Substitutions in a minibinder against a bacterial HicB-like antitoxin

The target was a bacterial protein containing a HicB-like antitoxin domain.

Target sequence: MAAKKIATQRYNIIYRPEPEGGFTVLVPSLPGCITWGKTLPEAKKMAIEAIRLYIETLQEAGEAAPQDAEVLASSVDVPVVSNKNNRKPALSHA

Starting binder sequence: MKLRYFEIERDSEGFTEGRLKKTGDKIMLRARRENKEIYVLVAKEERVDDVIDKIEDDDVREVFREMVREFRKRQ

Predicted starting complex, target first:
């Protein structure tokens, strides 16, 4: 059998909700890879296609593609001074 | 007459290739700059202009706009 070898590679993605609706997809390990989808499932499908095109472009040039490790992501809220609220952040250590 | 892809020449901005392909309702754009940087955009055709507008790099945004403009002329 002369089938090509298929390997699955991981690429982490970030969804950015847009004010007009839908989600822009960011692929941190692939600078310049851009897509958008109306829903999260659609955005994921579009991202797969964009990533594949990016990887194919690297392969045509004989260049290695990056591989991502699994990541954990989180968010923090940081108090800052706001003119609208006249609120002062309180930041102290003992 | 489905356009599978086409190329544009952009010597003054350092792009070495630009390709556009339409598959169903999707537009797939790719370009290389200086034989190094890769730019890829995949979007539904109805959204492609809006997605291109989100690109921060002015030169990439303009080359993708030009590619879509040329694609539409040939339809």
């Amino acid at each position: 059998m002369a089938a090509k070898k298929i390997a699955t590679q991981r690429y982490n993605i970030i969804y950015r909700p847009e004010p007009e609706g839908g989600f822009t997809v960011l692929v941190p390990s692939l600078p310049g890879c851009i897509t958008w989808g109306k829903t999260l499932p659609e955005a994921k499908k579009m991202a797969i296609e964009a990533i594949r095109l990016y990887i194919e472009t690297l392969q045509e040039a004989g260049e290695a593609a990056p591989q991502d490790a699994e990541v954990l992501a989180s968010s923090v809220d940081v108090p800052v001074v706001s003119n609208k609220n006249n609120r002062k952040p309180a930041l102290s250590h003992a | 007459m489905k356009l599978r892809y086409f190329e544009i020449e952009r010597d003054s901005e350092g792009f070495t290739e630009g390709r556009l392909k339409k598959t169903g309702d999707k537009i797939m754009l790719r370009a290389r700059r200086e034989n190094k940087e890769i730019y890829v955009l995949v979007a539904k055709e109805e959204r492609v202009d809006d997605v291109i507008d989100k690109i921060e790099d002015d030169d990439v945004r303009e080359v993708f706009r030009e590619m879509v403009r040329e694609f539409r002329k040939r339809q």

All structures and binding effects described here came from computer prediction, not laboratory measurement.

The first variant was V42S+R47W. The binder's V42, on its fourth strand, lay against target E49 and A50 and made a backbone hydrogen bond to T35, while its R47, in the first helix, touched target W36. Here the pair lowered predicted binding. W47 reached target K38 and E42 as well as W36, but S42 lost E49 and bonded to I34 instead of T35. Serine's smaller nonpolar surface may have cost more than tryptophan added.

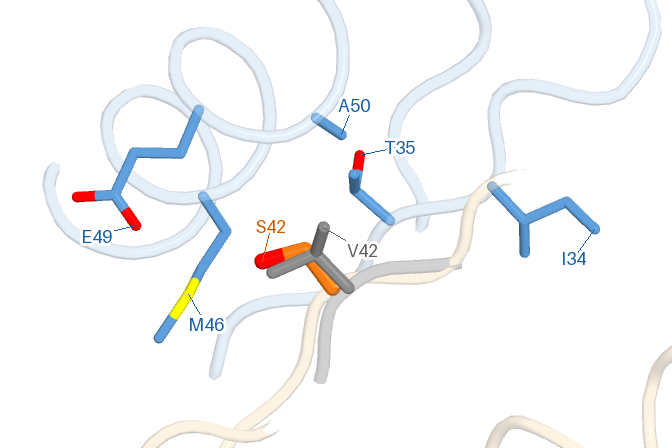
V42S beside target I34, T35, M46, E49 and A50, with the old side chain gray, the new one orange and target residues blue. The close-ups each come from a single predicted structure, whose polar contacts are dashed; the description keeps to bonds found in a majority of the models.

In K26Q+R47K, the binder's third-strand K26 had touched target M46 and formed a salt bridge with E49, and R47 had touched W36. After these substitutions, the predicted affinity was lower. K47 kept its contact, but neutral Q26 retained only M46, making the lost charge pair a likely cause.

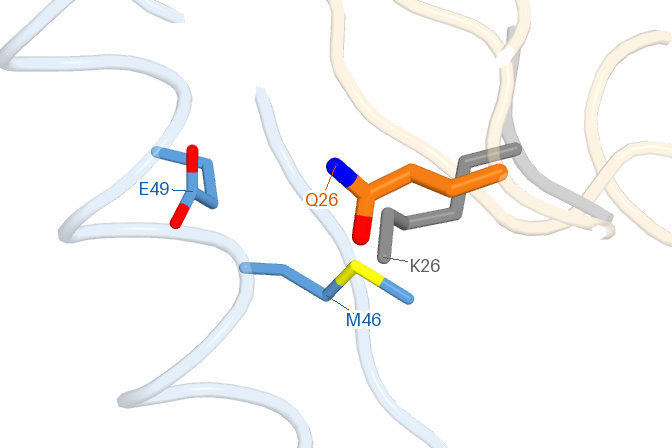
K26Q with target M46 and E49.

Y39R+A43M altered the binder's fourth strand, where Y39 rested on target G32 and A43 grazed M46. The computed call was much worse. The variant could not be placed reliably on the target, so no new contacts explained the drop.

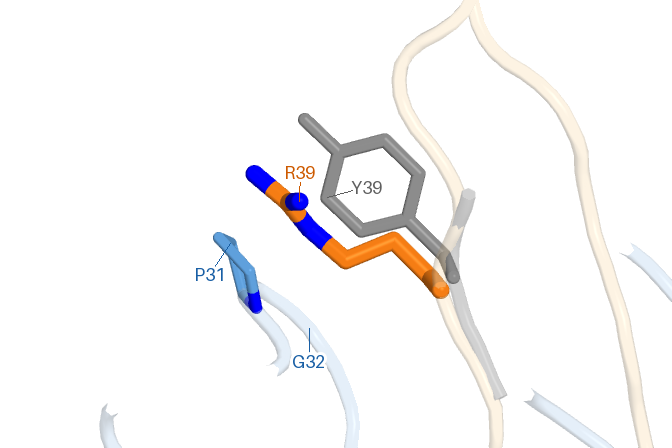
Y39R with target P31 and G32.

L41M+V51I changed the binder's fourth-strand L41, which touched target I34, and first-helix V51, which touched W36. The complex was predicted to bind less tightly than the running best, still the starting design. Both new residues kept the same partners, leaving the loss unexplained.

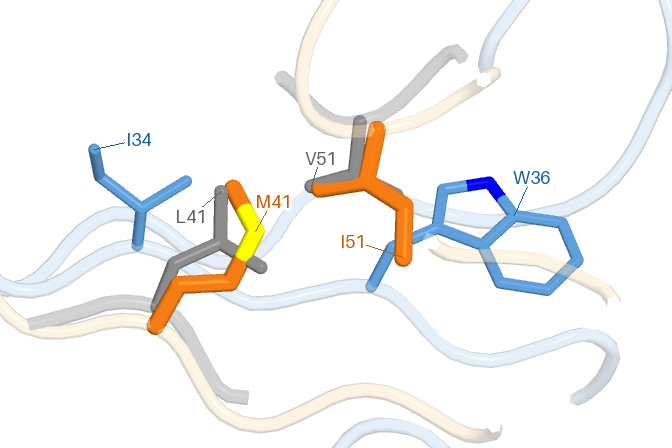
V51I and L41M with target I34 and W36.

R19Q+I38Y replaced the binder's second-strand R19, paired with target E60, and fourth-strand I38, nestled against Y54, T57 and L58 of a target helix. Predicted affinity turned out far lower. No dependable binding mode emerged. Glutamine gave up a charge, and tyrosine may have been too bulky for that spot.

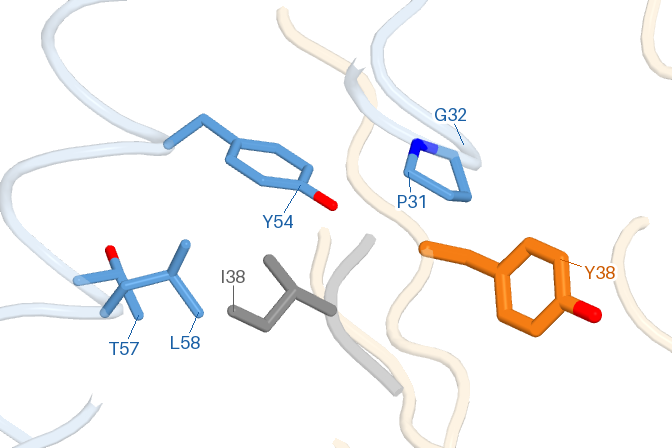
I38Y with target P31, G32, Y54, T57 and L58.

Y39L+V40I changed the binder's Y39, over target G32, and its neighbor V40, which made backbone hydrogen bonds with target G32 and I34 and sat against A50, L53 and Y54. Here modelled binding fell sharply. I40 kept all those contacts, while L39 only brushed G32. Leucine may have covered the glycine less well than a flat ring, or isoleucine may have crowded its site.

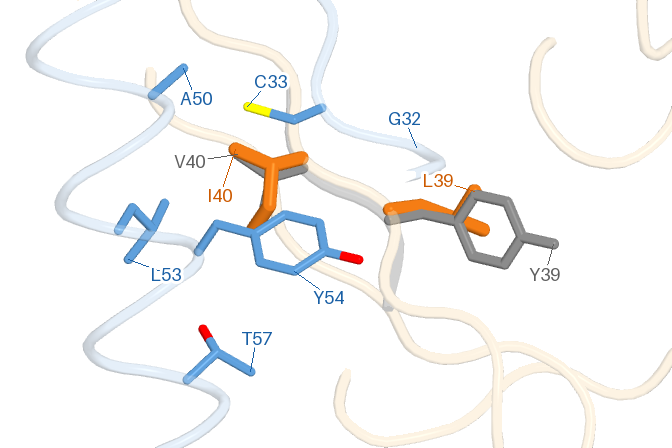
V40I and Y39L with target G32, C33, A50, L53, Y54 and T57.

K26R+L41V revisited the binder's K26, against target M46 and E49, and L41, against I34. Afterward, the predicted affinity was about the same. R26 preserved both contacts and the salt bridge, though it approached the target's similarly charged K45, and V41 hardly reached I34. This suggested that either positive residue could serve at 26 and that close contact at 41 was dispensable.

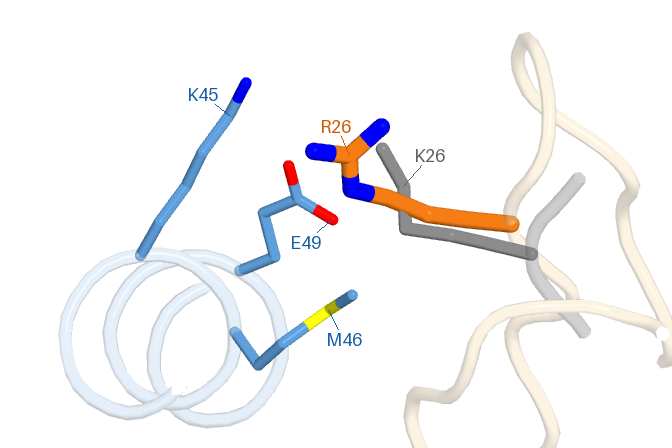
K26R with target K45, M46 and E49.

In Y39F+R74L, the binder's Y39 had rested on target G32, while R74, in its second helix, had no consistent partner on the target. The computed call was better, and both substitutions entered the running best. F39 still covered G32 and L74 made no lasting contact. The ring apparently needed no hydroxyl, but the contacts did not reveal which substitution helped.

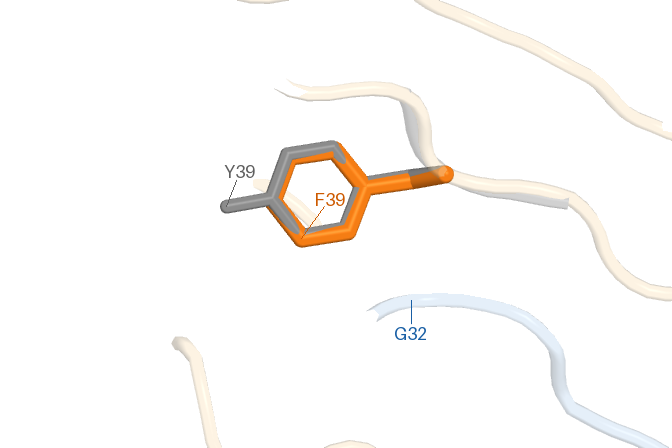
Y39F with target G32.

V42P+V51S was made on this new background, where the binder's V42 had backbone hydrogen bonds to target I34 and T35 and touched E49 and A50, and V51 touched T35 and W36. The complex was predicted to bind far less tightly than the running best. Its arrangement was uncertain. Proline lacks a backbone NH and probably disrupted strand pairing, while serine offered W36 little nonpolar surface.

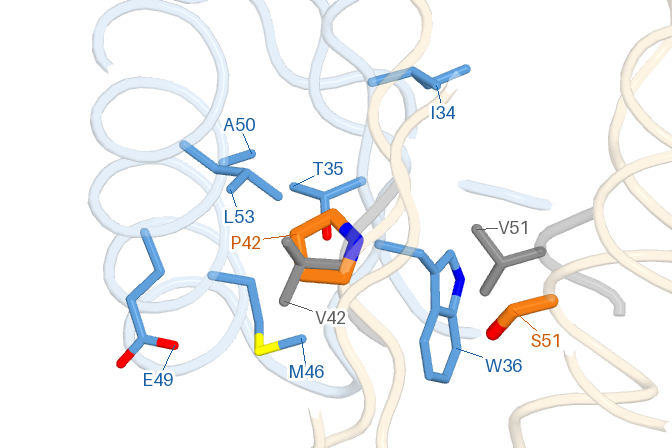
V42P and V51S with target I34, T35, W36, M46, E49, A50 and L53.

V40S+K54F replaced the binder's V40, now surrounded by target C33, A50, L53 and Y54, and first-helix K54, which touched target E18 and formed a salt bridge with E20. Predicted affinity turned out much lower. No trustworthy complex resulted, plausibly because a polar group entered a hydrophobic site while a charge pair disappeared.

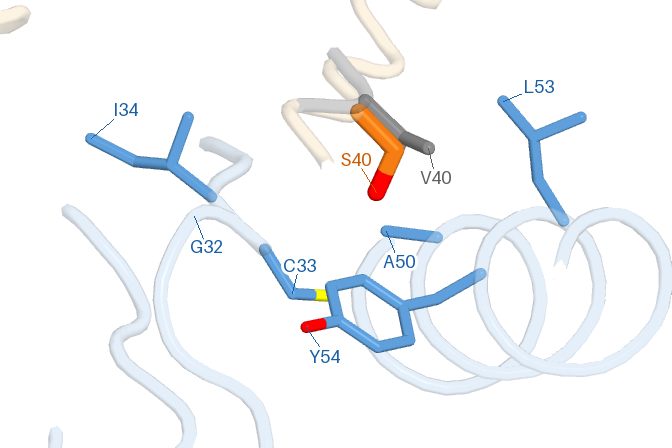
V40S with target G32, C33, I34, A50, L53 and Y54.

R32Y+L41E changed the binder's third-strand R32, paired with target E63, and L41, against target I34. Here predicted binding dropped steeply. The binder's placement was unresolved. Tyrosine could not supply the salt bridge, and glutamate probably suited the nonpolar I34 poorly.

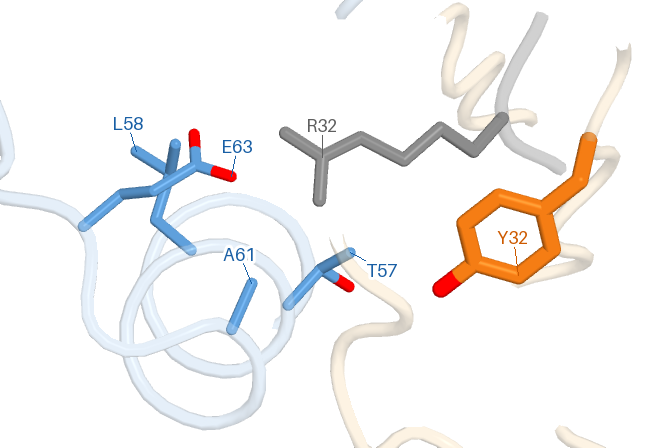
R32Y, laid onto the earlier design's pose, with target T57, L58, A61 and E63.

R32F+F39N again replaced the binder's partner for target E63, along with its ring over G32. After these substitutions, the expected affinity was far lower. With no reliable complex to inspect, the lost charge and the lost ring both remained plausible causes.

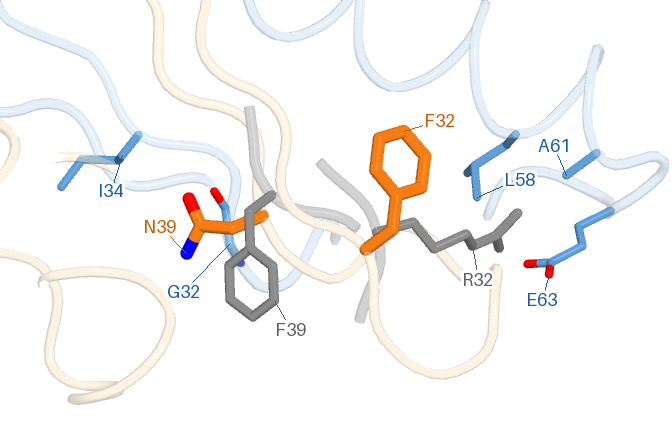
F39N and R32F with target G32, I34, L58, A61 and E63.

K26M+I38Y altered the binder's contacts with target M46 and E49 at position 26, and with Y54, T57 and L58 at 38. The computed call was much worse. The binder again lacked a convincing placement. Both variants containing Y38 had fared badly, hinting at crowding, although each had also removed a salt bridge.

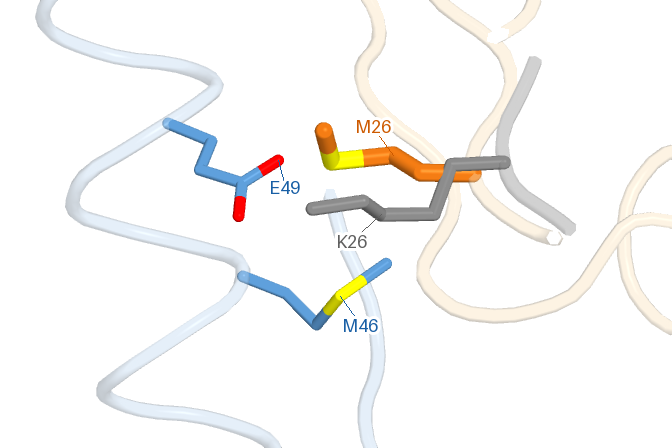
K26M, laid onto the earlier design's pose, with target M46 and E49.

L41Y+K54D replaced the binder's L41, beside target I34, and K54, beside E18 and E20. The complex was predicted to bind much less tightly than the running best. Its geometry was unreliable, but aspartate would be expected to repel the two glutamates, and tyrosine may have been oversized.

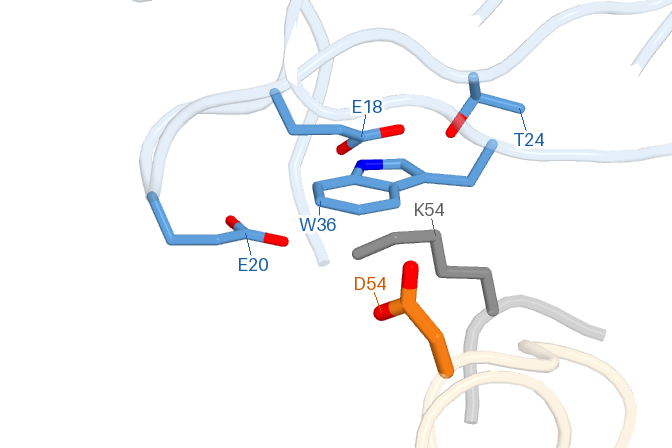
K54D with target E18, E20, T24 and W36.

V40N+V42T changed both binder valines that paired with the target's strand around I34 and flanked its A50. Modelled affinity turned out far lower. No credible binding mode was found. Both replacements were close to valine in size, pointing to polarity as a likely problem.

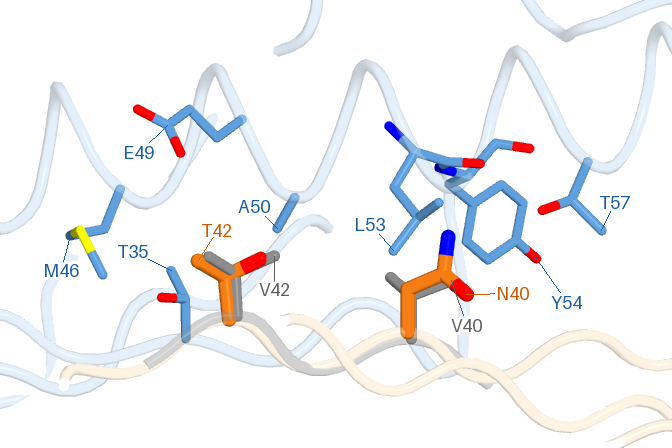
V40N and V42T, laid onto the earlier design's pose, with target T35, M46, E49, A50, L53, Y54 and T57.

L29A+I38L involved the binder's third-strand L29, which skimmed target L53, and I38, against Y54, T57 and L58. Here predicted binding held roughly steady, and the running best was retained. Both positions kept their partners, suggesting that a similarly sized aliphatic residue fitted at 38. Elsewhere, binder R19 lost its salt bridge with target E60 and V40 its contact with C33, apparently at little net cost.

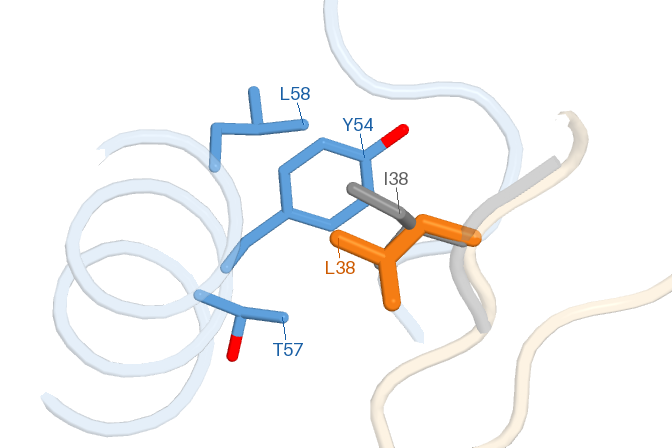
I38L with target Y54, T57 and L58.

In K22A+M28K, the binder's second-strand K22 had no regular contact with the target, and third-strand M28 lightly touched target E49 and L53. After these substitutions, the predicted affinity was higher, and both were kept. A22 remained without a stable partner, whereas K28 joined K26 in forming a salt bridge with E49. That added charge pair was the likeliest explanation, though it was not tested alone.

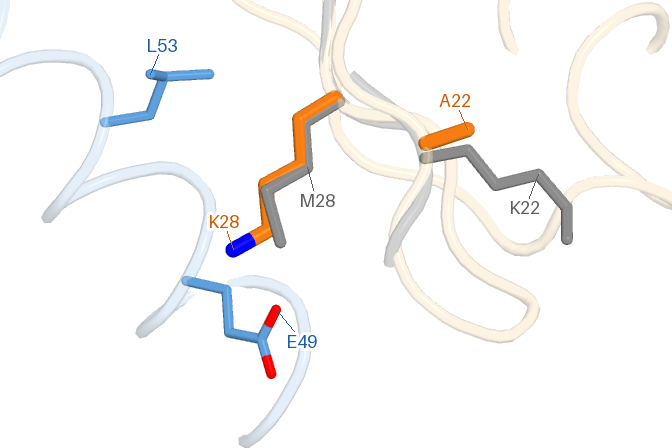
M28K and K22A with target E49 and L53.

The best design overall was therefore K22A+M28K+Y39F+R74L, with a confidently modelled interface and better predicted binding than the start.

Final binder sequence: MKLRYFEIERDSEGFTEGRLKATGDKIKLRARRENKEIFVLVAKEERVDDVIDKIEDDDVREVFREMVREFRKLQ

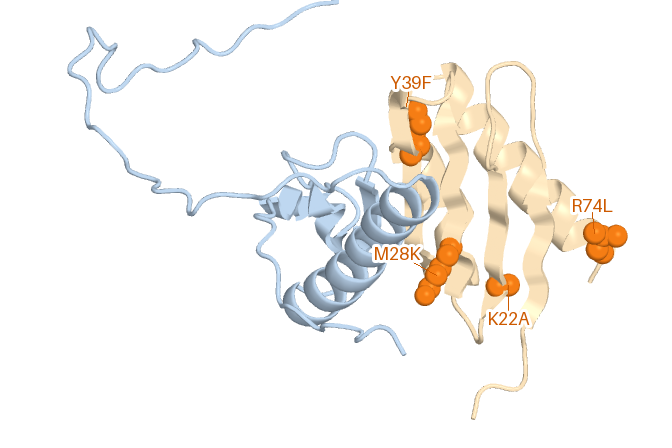
The whole final complex, with the target pale blue, the binder pale orange and side chains that differ from the start as orange spheres.

Since substitutions always came in pairs, preferences at single positions remained inferences. The predictions favored a binder strand hydrogen-bonded to target G32, I34 and T35, with valines at 40 and 42 against the helix bearing A50. They also favored isoleucine or leucine at 38 against target Y54, T57 and L58, an aromatic ring at 39 over G32, and a modest aliphatic residue at 41. Binder R47 and V51 covered target W36.

Around this core, the predictions favored positive binder residues facing target glutamates: lysine or arginine at 26 and lysine at 28 for E49, R30 for E60, R32 for E63, and K54 for E18 and E20. They disfavored variants that put polar residues at 40 or 42, proline at 42, tyrosine at 38, or glutamate or tyrosine at 41, and those that removed the ring at 39 or the positive charge at 26, 32 or 54.